Mutations in a minibinder designed against a DUF86 domain-containing protein

The target was a DUF86 domain-containing protein with the sequence: MLFELKKAADNLRRLSLIDKKTFLADPDKTSSAKYNFILAIEAIIDMANHIIAINNLRTPENYADTFQVLHQSGALSEKITDNLIKMAKFRNRLVHIYWEVDDELLHTFLQQNLGDIADARQELSKFINGG

The starting binder, which served as the first template, was: SRRGLEELLAEVKRRVREEYEEKFQRLLKEQNRDKEEVERRSRESGGSSDDEFKREMRELKEKYEEEFFDLDFRMHQEILERQQRVIQEARQ

Here is the predicted structure of the unmutated complex.
């Protein structure tokens, strides 16, 4: 979980250094970003579910509730909780490919939201190790 | 052992994902079928209301976004429930 998340986050960071025009014009770069974003968010979901299971926390009813259970237990800040719900929705679009994916939004995520992935990793790791 | 338990938990995850693959494929087929029906109705009305077609397509997109999100959550919940049982059994 943590190794997969770190590897995916590092790859996303490298991709974030590519200028917007070059990024959007290169299917190899957009595909790599989609792949690594899916892996990063899935790793966060897996960590969340692991924490819930090991600590016998209440069973969540949906994705938003999954992150709320962690927030209520002190594992996630409110800001990171809200951002993870948004990221889980975006990941859901990428995985299921029911409509065309918005590559512009993907680039915006690379420029603005990688810190949220890093913060989530830190907060979850601290909670696991602080127990 | 901790390594042995981790391998069992990973196997549970893989197996549940395989079990859900058919459910995701069925939902995708339903989405495609509903999309074709909206397109068919638009053609039968002679293309008279572009705004109505756009509204129906938007509503369909929103419906299936929610249904895929729910199905994905149910898969992860199933993973969690089976992994909890494996952990509980290992502690006994």
């Amino acid at each position: 979980m943590l190794f997969e998340l770190k590897k995916a986050a590092d790859n996303l960071r490298r991709l974030s250094l590519i200028d917007k025009k070059t990024f959007l014009a290169d299917p190899d770069k957009t595909s790599s970003a989609k792949y690594n974003f899916i892996l990063a968010i899935e790793a966060i979901i897996d960590m969340a579910n692991h924490i819930i299971a090991i600590n016998n926390l209440r069973t969540p009813e949906n994705y938003a509730d999954t992150f709320q259970v962690l927030h209520q237990s002190g594992a996630l800040s409110e800001k990171i909780t809200d951002n993870l719900i948004k990221m889980a929705k975006f990941r859901n679009r990428l995985v299921h490919i029911y409509w065309e994916v918005d590559d512009e939004l993907l680039h915006t995520f690379l420029q603005q939201n990688l810190g949220d992935i890093a913060d989530a990793r830190q907060e979850l790791s601290k909670f696991i190790n602080g127990g | 052992s901790r390594r042995g338990l981790e391998e069992l938990l990973a196997e549970v995850k893989r197996r549940v994902r395989e079990e859900y693959e058919e459910k995701f494929q069925r939902l995708l087929k339903e989405q495609n079928r509903d999309k074709e029906e909206v397109e068919r109705r638009s053609r039968e009305s002679g293309g008279s209301s572009d705004d109505e077609f756009k509204r129906e397509m938007r509503e369909l997109k929103e419906k299936y976004e929610e249904e895929f999100f729910d199905l994905d959550f149910r898969m992860h919940q199933e993973i969690l429930e089976r992994q909890q049982r494996v952990i509980q059994e290992a502690r006994q």

All structures and binding outcomes described here were predicted, and none came from measurement.

K61E+E65H+F73M was predicted to bind much worse than the template, and its position on the target was uncertain. In the template, binder Lys61 lay against target Trp99, Glu65 formed a salt bridge with target Arg93, and Phe73 covered the target stretch from Pro60 to Tyr63. The mutations altered all these sites at once, so their effects could not be separated.

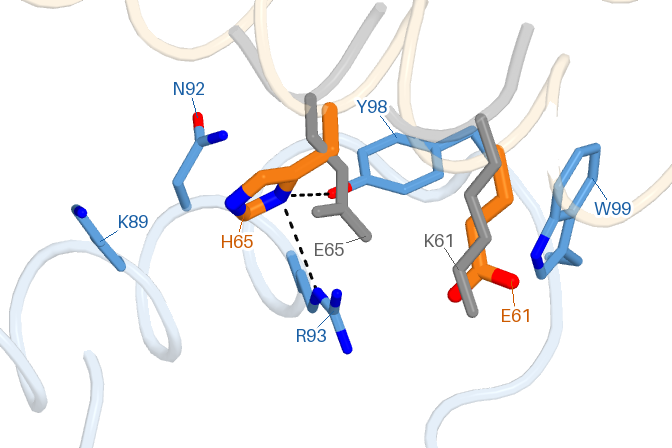
E65H and K61E near target Arg93 and Trp99, with old side chains in gray, new ones in orange and target residues in blue. Here and below, any dashes link polar atoms that lie close in one sampled model; only those that persist from model to model count as bonds in the text.

E65K alone decreased predicted affinity and left no reliable model of the complex. It put a positive charge where the binder's glutamate had paired with target Arg93, probably turning attraction into repulsion.

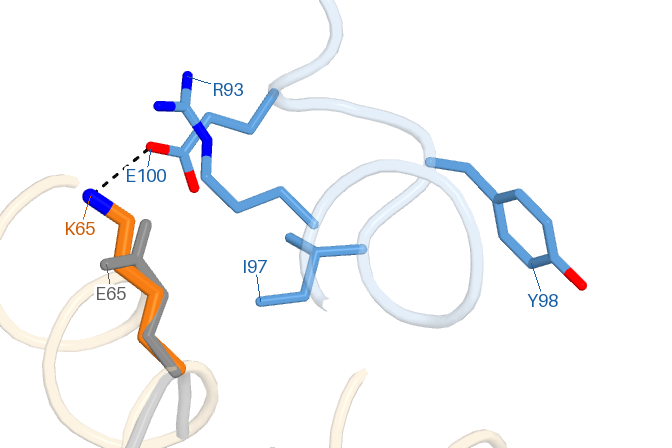
E65K with target Arg93, Ile97, Tyr98 and Glu100.

F24V+D72V+F73H was expected to reduce affinity sharply. Binder Phe24 had rested on target His96, while Asp72 had hydrogen-bonded to target Tyr63 and paired with target Arg91. Valine offers neither a broad ring nor a charge, and histidine is more polar than the Phe73 it replaced. The variant could not be placed with confidence.

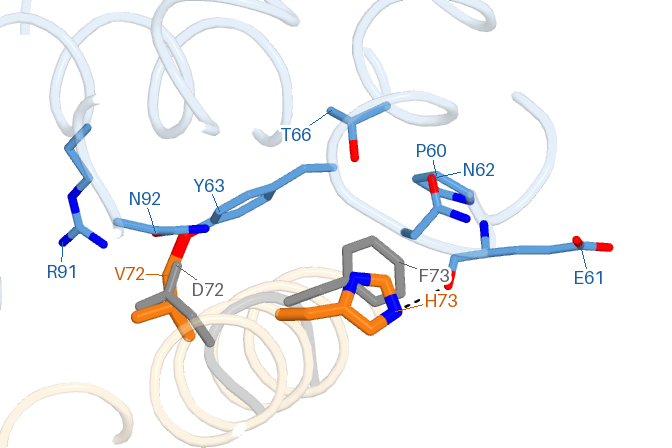
F73H and D72V with target Pro60 to Tyr63 and Arg91.

For Q31R+F68W+F69Y, predicted affinity decreased. Binder Trp68 extended the phenylalanine's contact with target His96 to Asn92 and Val95, and Arg31 grazed His96. However, binder Tyr69 lost the contact that Phe69 had made with target Ala88, and Met57 left target Trp99. The larger rings may have fitted less well despite their wider reach.

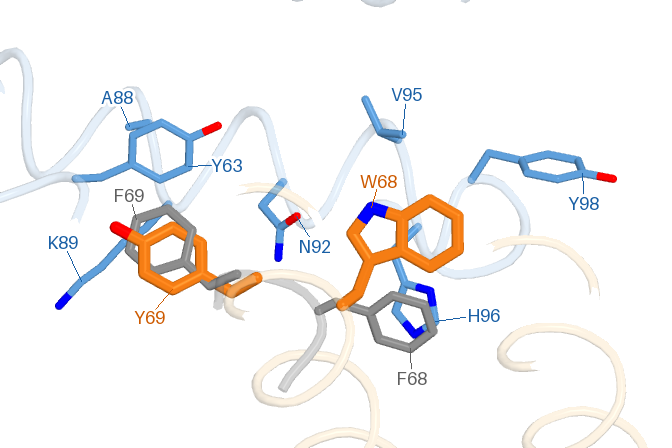
F69Y and F68W with target Tyr63, Ala88, Asn92, Val95 and His96.

K13N+F69Y+F73R was predicted to bind far worse, with no dependable bound arrangement. It removed the charge that paired binder Lys13 with target Asp46 and added polar groups at both binder positions where phenylalanines met target Tyr63. Any of these changes could have contributed.

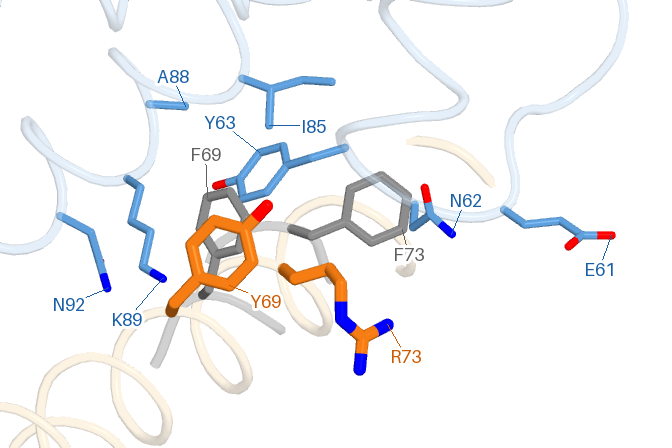
F69Y and F73R with target Asn62, Tyr63, Ala88 and Asn92.

E65D left predicted affinity essentially unchanged and was not retained. The binder's shorter aspartate kept the salt bridge to target Arg93 and added a hydrogen bond to target Tyr98, although binder Lys61 now lay near the like-charged Arg93. Together with E65K, this suggested that charge mattered more than length at position 65.

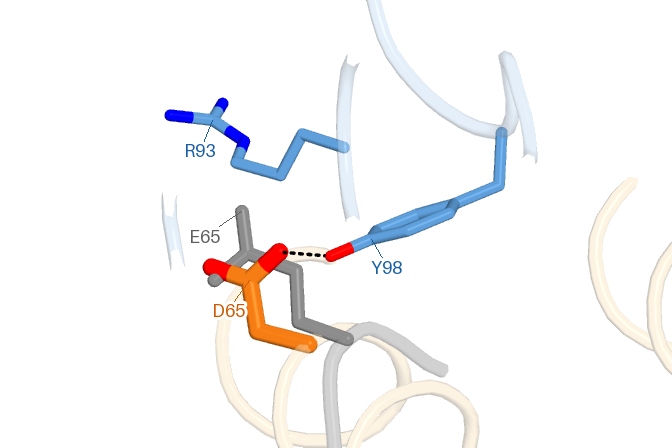
E65D with target Arg93 and Tyr98.

K35E+D72N+F73L produced a large decrease in predicted affinity. Binder Lys35 had lain along target Trp99 before its charge was reversed. Asn72 could still form hydrogen bonds in principle, but not a salt bridge to target Arg91, and Leu73 lacked the ring that had covered the target's Pro60 loop. The new contacts could not be resolved.

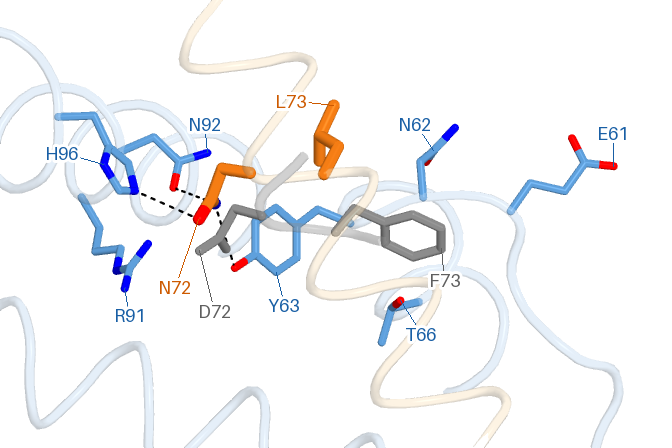
D72N and F73L with target Asn62, Tyr63 and Arg91.

F73H on its own was predicted to bind worse and gave no trustworthy placement. Histidine is aromatic but smaller and more polar than phenylalanine, so the result suggested that the target surface from Pro60 to Tyr63 preferred a large nonpolar ring.

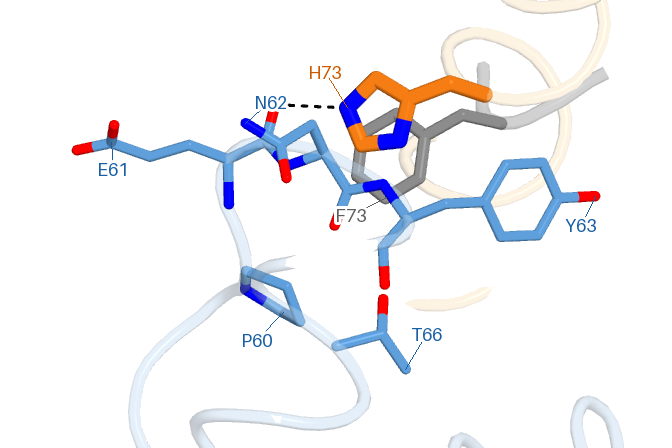
F73H with target Pro60, Glu61, Asn62 and Tyr63.

F24M+Q31R+D72L was expected to reduce affinity greatly, and the binding mode was again undefined. Binder Gln31 had made no consistent target contact, but Met24 removed a ring from beside target His96. Leu72 could supply neither the hydrogen bond to target Tyr63 nor the charge opposite target Arg91, a plausible but unisolated cause.

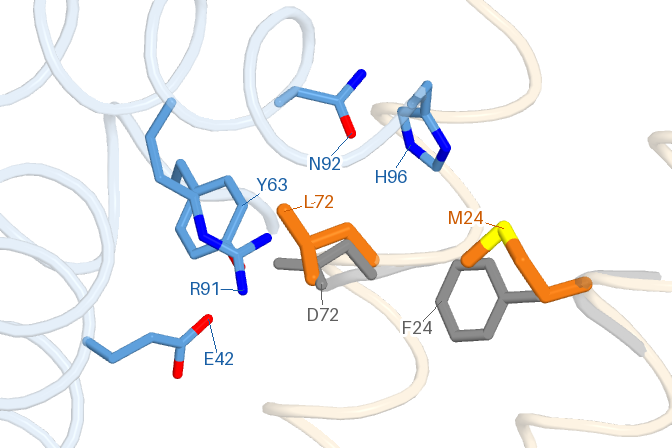
D72L and F24M with target Tyr63, Arg91 and His96.

With F69L+F73M+R91F, predicted affinity fell. Binder Leu69 kept target Tyr63 and Asn92 but lost Ala88 and Lys89, while Met73 kept target Asn62 and Tyr63 but lost Pro60 and Glu61. The binder's own Arg91 had only brushed target Ile54, and Phe91 found no lasting partner. Reduced coverage probably outweighed a new hydrogen bond from binder Gln77 to the target Pro60 backbone.

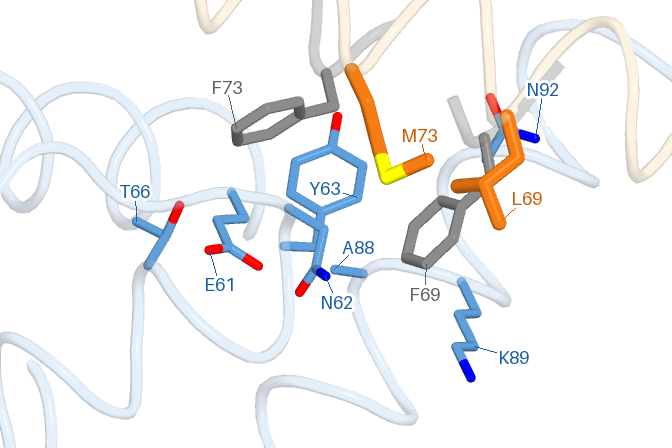
F69L and F73M with target Glu61, Tyr63, Ala88 and Lys89.

L28Q was expected to enhance affinity and became the template. Both leucine and glutamine at this first-helix position made only marginal contact with target His96, so the site itself did not explain the gain. Elsewhere, binder Arg17 paired with target Asp46, Gln31 hydrogen-bonded to the target His96 backbone and Lys61 reached target Ile97, while Leu80 left target Asn49. The benefit may therefore have been indirect.

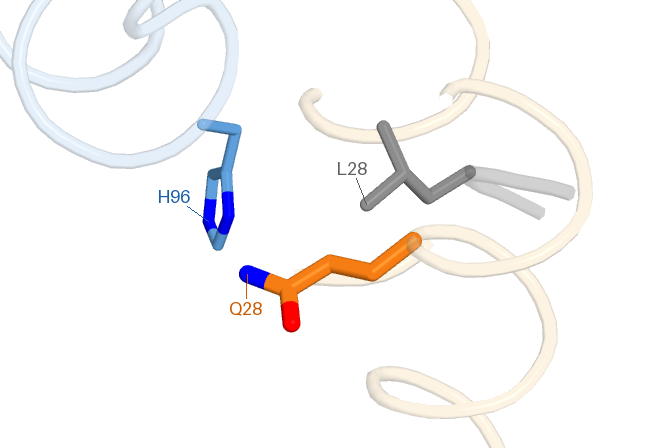
L28Q with target His96.

F69Q was predicted to bind worse than this template. Binder Phe69 had sat against target Tyr63, Ala88, Lys89 and Asn92, with a backbone hydrogen bond to Asn92. Glutamine only skimmed this patch, and binder Lys61 also lost target Ile97. The patch appeared to need the bulk and nonpolar face of the ring.

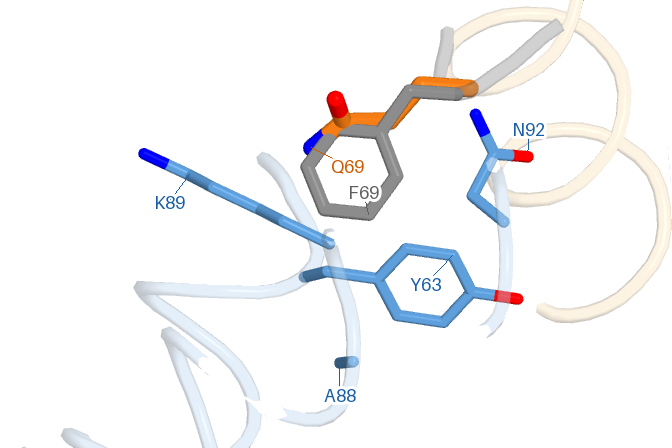
F69Q with target Tyr63, Ala88, Lys89 and Asn92.

N32K+F68L+F69Q decreased predicted affinity substantially. Binder Lys32 lay against target Tyr98 without the hydrogen bond that Asn32 had made, and Gln69 retained only target Tyr63. Leu68 still met target His96 and Ile97, but binder Gln31 lost its bond to the His96 backbone. The decrease exceeded that of F69Q alone, implicating one or both added mutations in this setting.

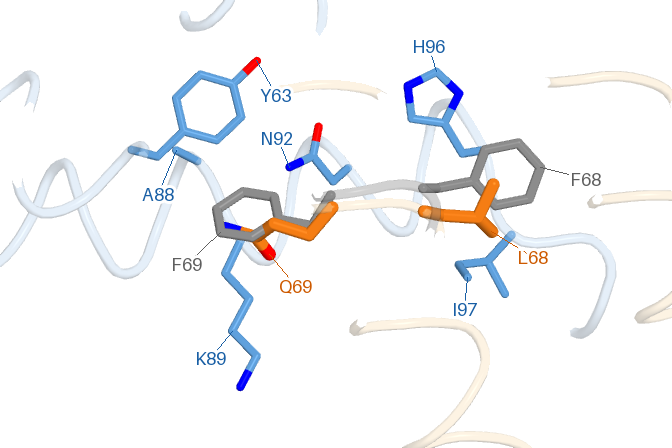
F69Q and F68L with target Tyr63, Asn92, His96 and Ile97.

Q31Y+F73Q+Q84H was expected to reduce affinity. Binder Gln73 lost target Pro60 and Glu61, as methionine had. Tyr31 hydrogen-bonded to target Trp99 instead of the His96 backbone, and His84 to target Asn56 instead of the Leu57 backbone, while binder Lys35 and Met57 left Trp99. Loss of the ring at position 73 was a likely contributor.

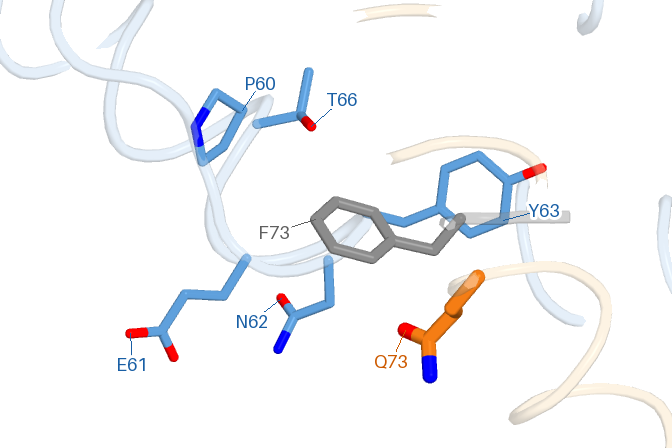
F73Q with target Pro60, Glu61, Asn62 and Tyr63.

F68Q alone was predicted to bind much worse. The glutamine still touched target His96 and Ile97, as the binder's phenylalanine had, but binder Gln31 and Lys61 lost their contacts with those residues. Burying a polar amide against this partly nonpolar surface was probably unfavorable, even though the position's partners stayed the same.

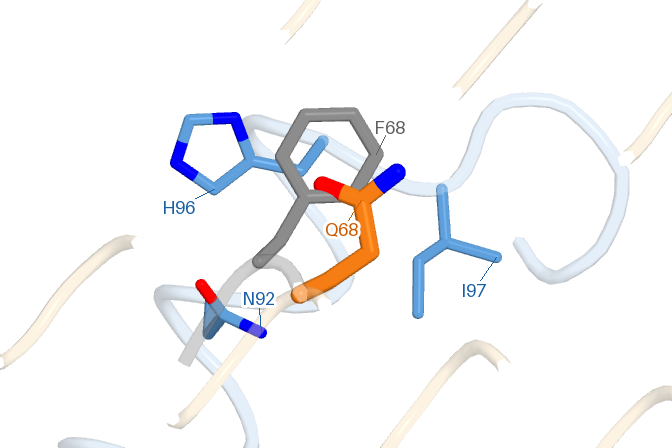
F68Q with target Asn92, His96 and Ile97.

Q31F+H76N+I87R increased predicted affinity and became the template. Binder Phe31 lay against target Trp99, a natural partner for a ring, but gave up the hydrogen bond to the His96 backbone. Asn76 made only slight contact where His76 had met target Ile45 and bonded to Tyr63, and Arg87 lost the isoleucine's contacts with target Ala53 and Ile54. The binder shifted, bringing its Asp72 into a hydrogen bond with target His96 while Lys13 and Arg17 lost their salt bridges to target Asp46. The new seating may have been more favorable, but no single mutation could be credited.

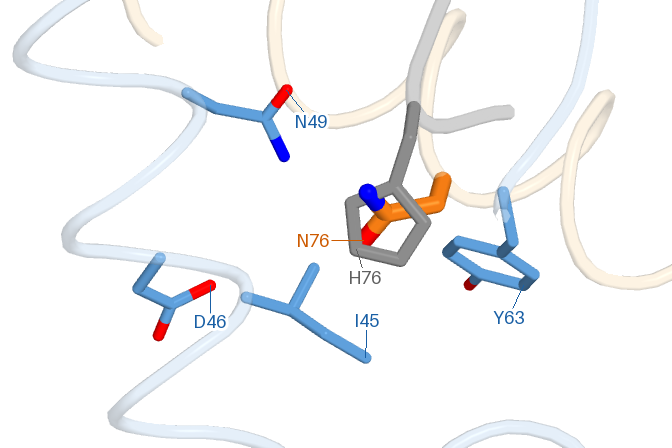
H76N with target Ile45, Asp46, Asn49 and Tyr63.

For Q28F+E65D+D72E, predicted affinity dropped steeply. Binder Phe28 made firmer contact with target Tyr98. Asp65 kept the salt bridge to target Arg93 but lost the backbone bond to Asn92 and the contact with Ile97. Glu72 still paired with target Arg91 but no longer hydrogen-bonded to Tyr63 or lay closely against His96. Since E65D had been neutral in an earlier template, the longer acid at position 72 was a plausible cause, though it was not tested alone.

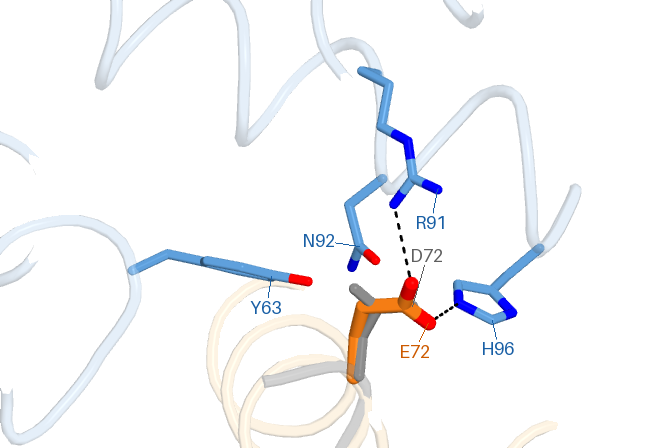
D72E with target Tyr63, Arg91, Asn92 and His96.

E65S+F68P+F69M was predicted to bind worse. Binder Ser65 lost the salt bridge to target Arg93, and Pro68 met target Tyr98 in place of His96, Ile97 and Trp99. Proline may also have strained the binder's second helix. Met69 kept all the phenylalanine's partners, which pointed more toward the other mutations.

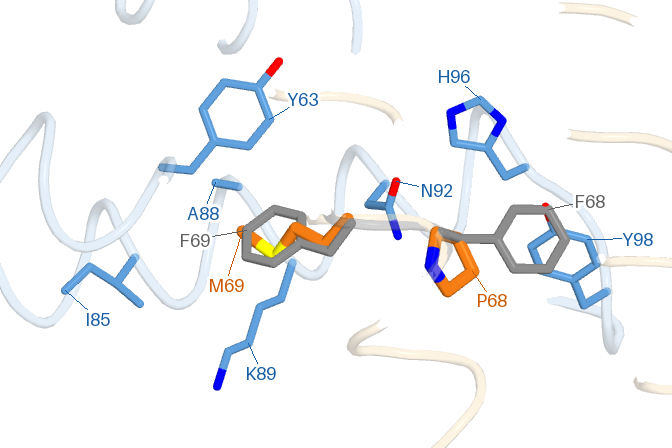
F69M and F68P with target Tyr63, Ala88, His96 and Tyr98.

F68L made no appreciable difference to predicted affinity and was not retained. Binder Leu68 kept target His96 and Ile97, although both it and Phe31 lost target Trp99. Compared with F68Q in the previous template, this suggested that nonpolar character mattered more than aromaticity here.

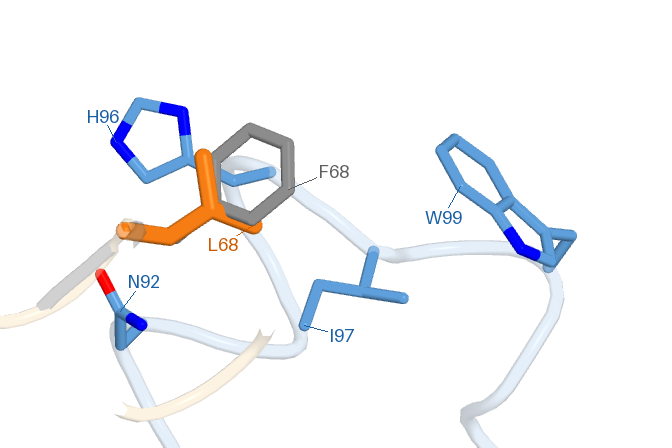
F68L with target Asn92, His96, Ile97 and Trp99.

The best design carried L28Q+Q31F+H76N+I87R, had a confidently modelled interface and was predicted to bind far better than the starting binder. Its sequence was: SRRGLEELLAEVKRRVREEYEEKFQRLQKEFNRDKEEVERRSRESGGSSDDEFKREMRELKEKYEEEFFDLDFRMNQEILERQQRVRQEARQ

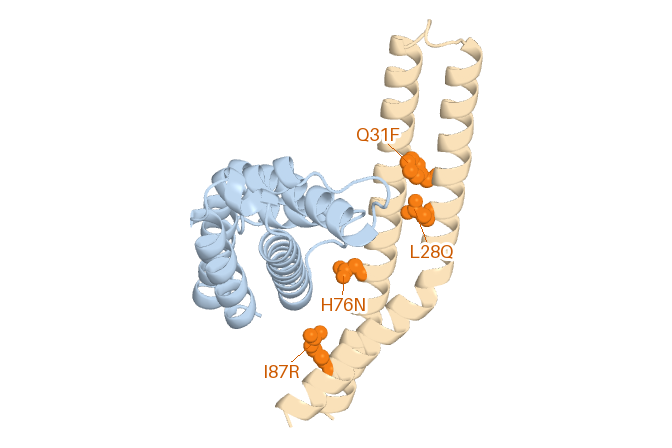
The final complex, with the target in pale blue, the binder in pale orange and side chains that differ from the start as orange spheres.

Overall, the predictions favored alternating acidic and nonpolar side chains on the binder's second helix. Position 65 called for an acid opposite target Arg93, and position 68 for a hydrophobic group against target His96 and Ile97, with leucine tolerated in the final template. Phenylalanine was preferred at 69, against target Tyr63, Ala88, Lys89 and Asn92, and at 73, against target Pro60 to Tyr63. Aspartate appeared best at 72, where it linked target Tyr63, Arg91 and His96, although its replacements always came with other mutations. On the first helix, the best design kept Gln28 and set Arg17, Phe24 and Phe31 against target Glu42, His96 and Trp99, respectively. The predictions disfavored a positive charge at binder position 65, polar side chains at 68, 69 or 73, and combinations that removed or lengthened the acid at 72.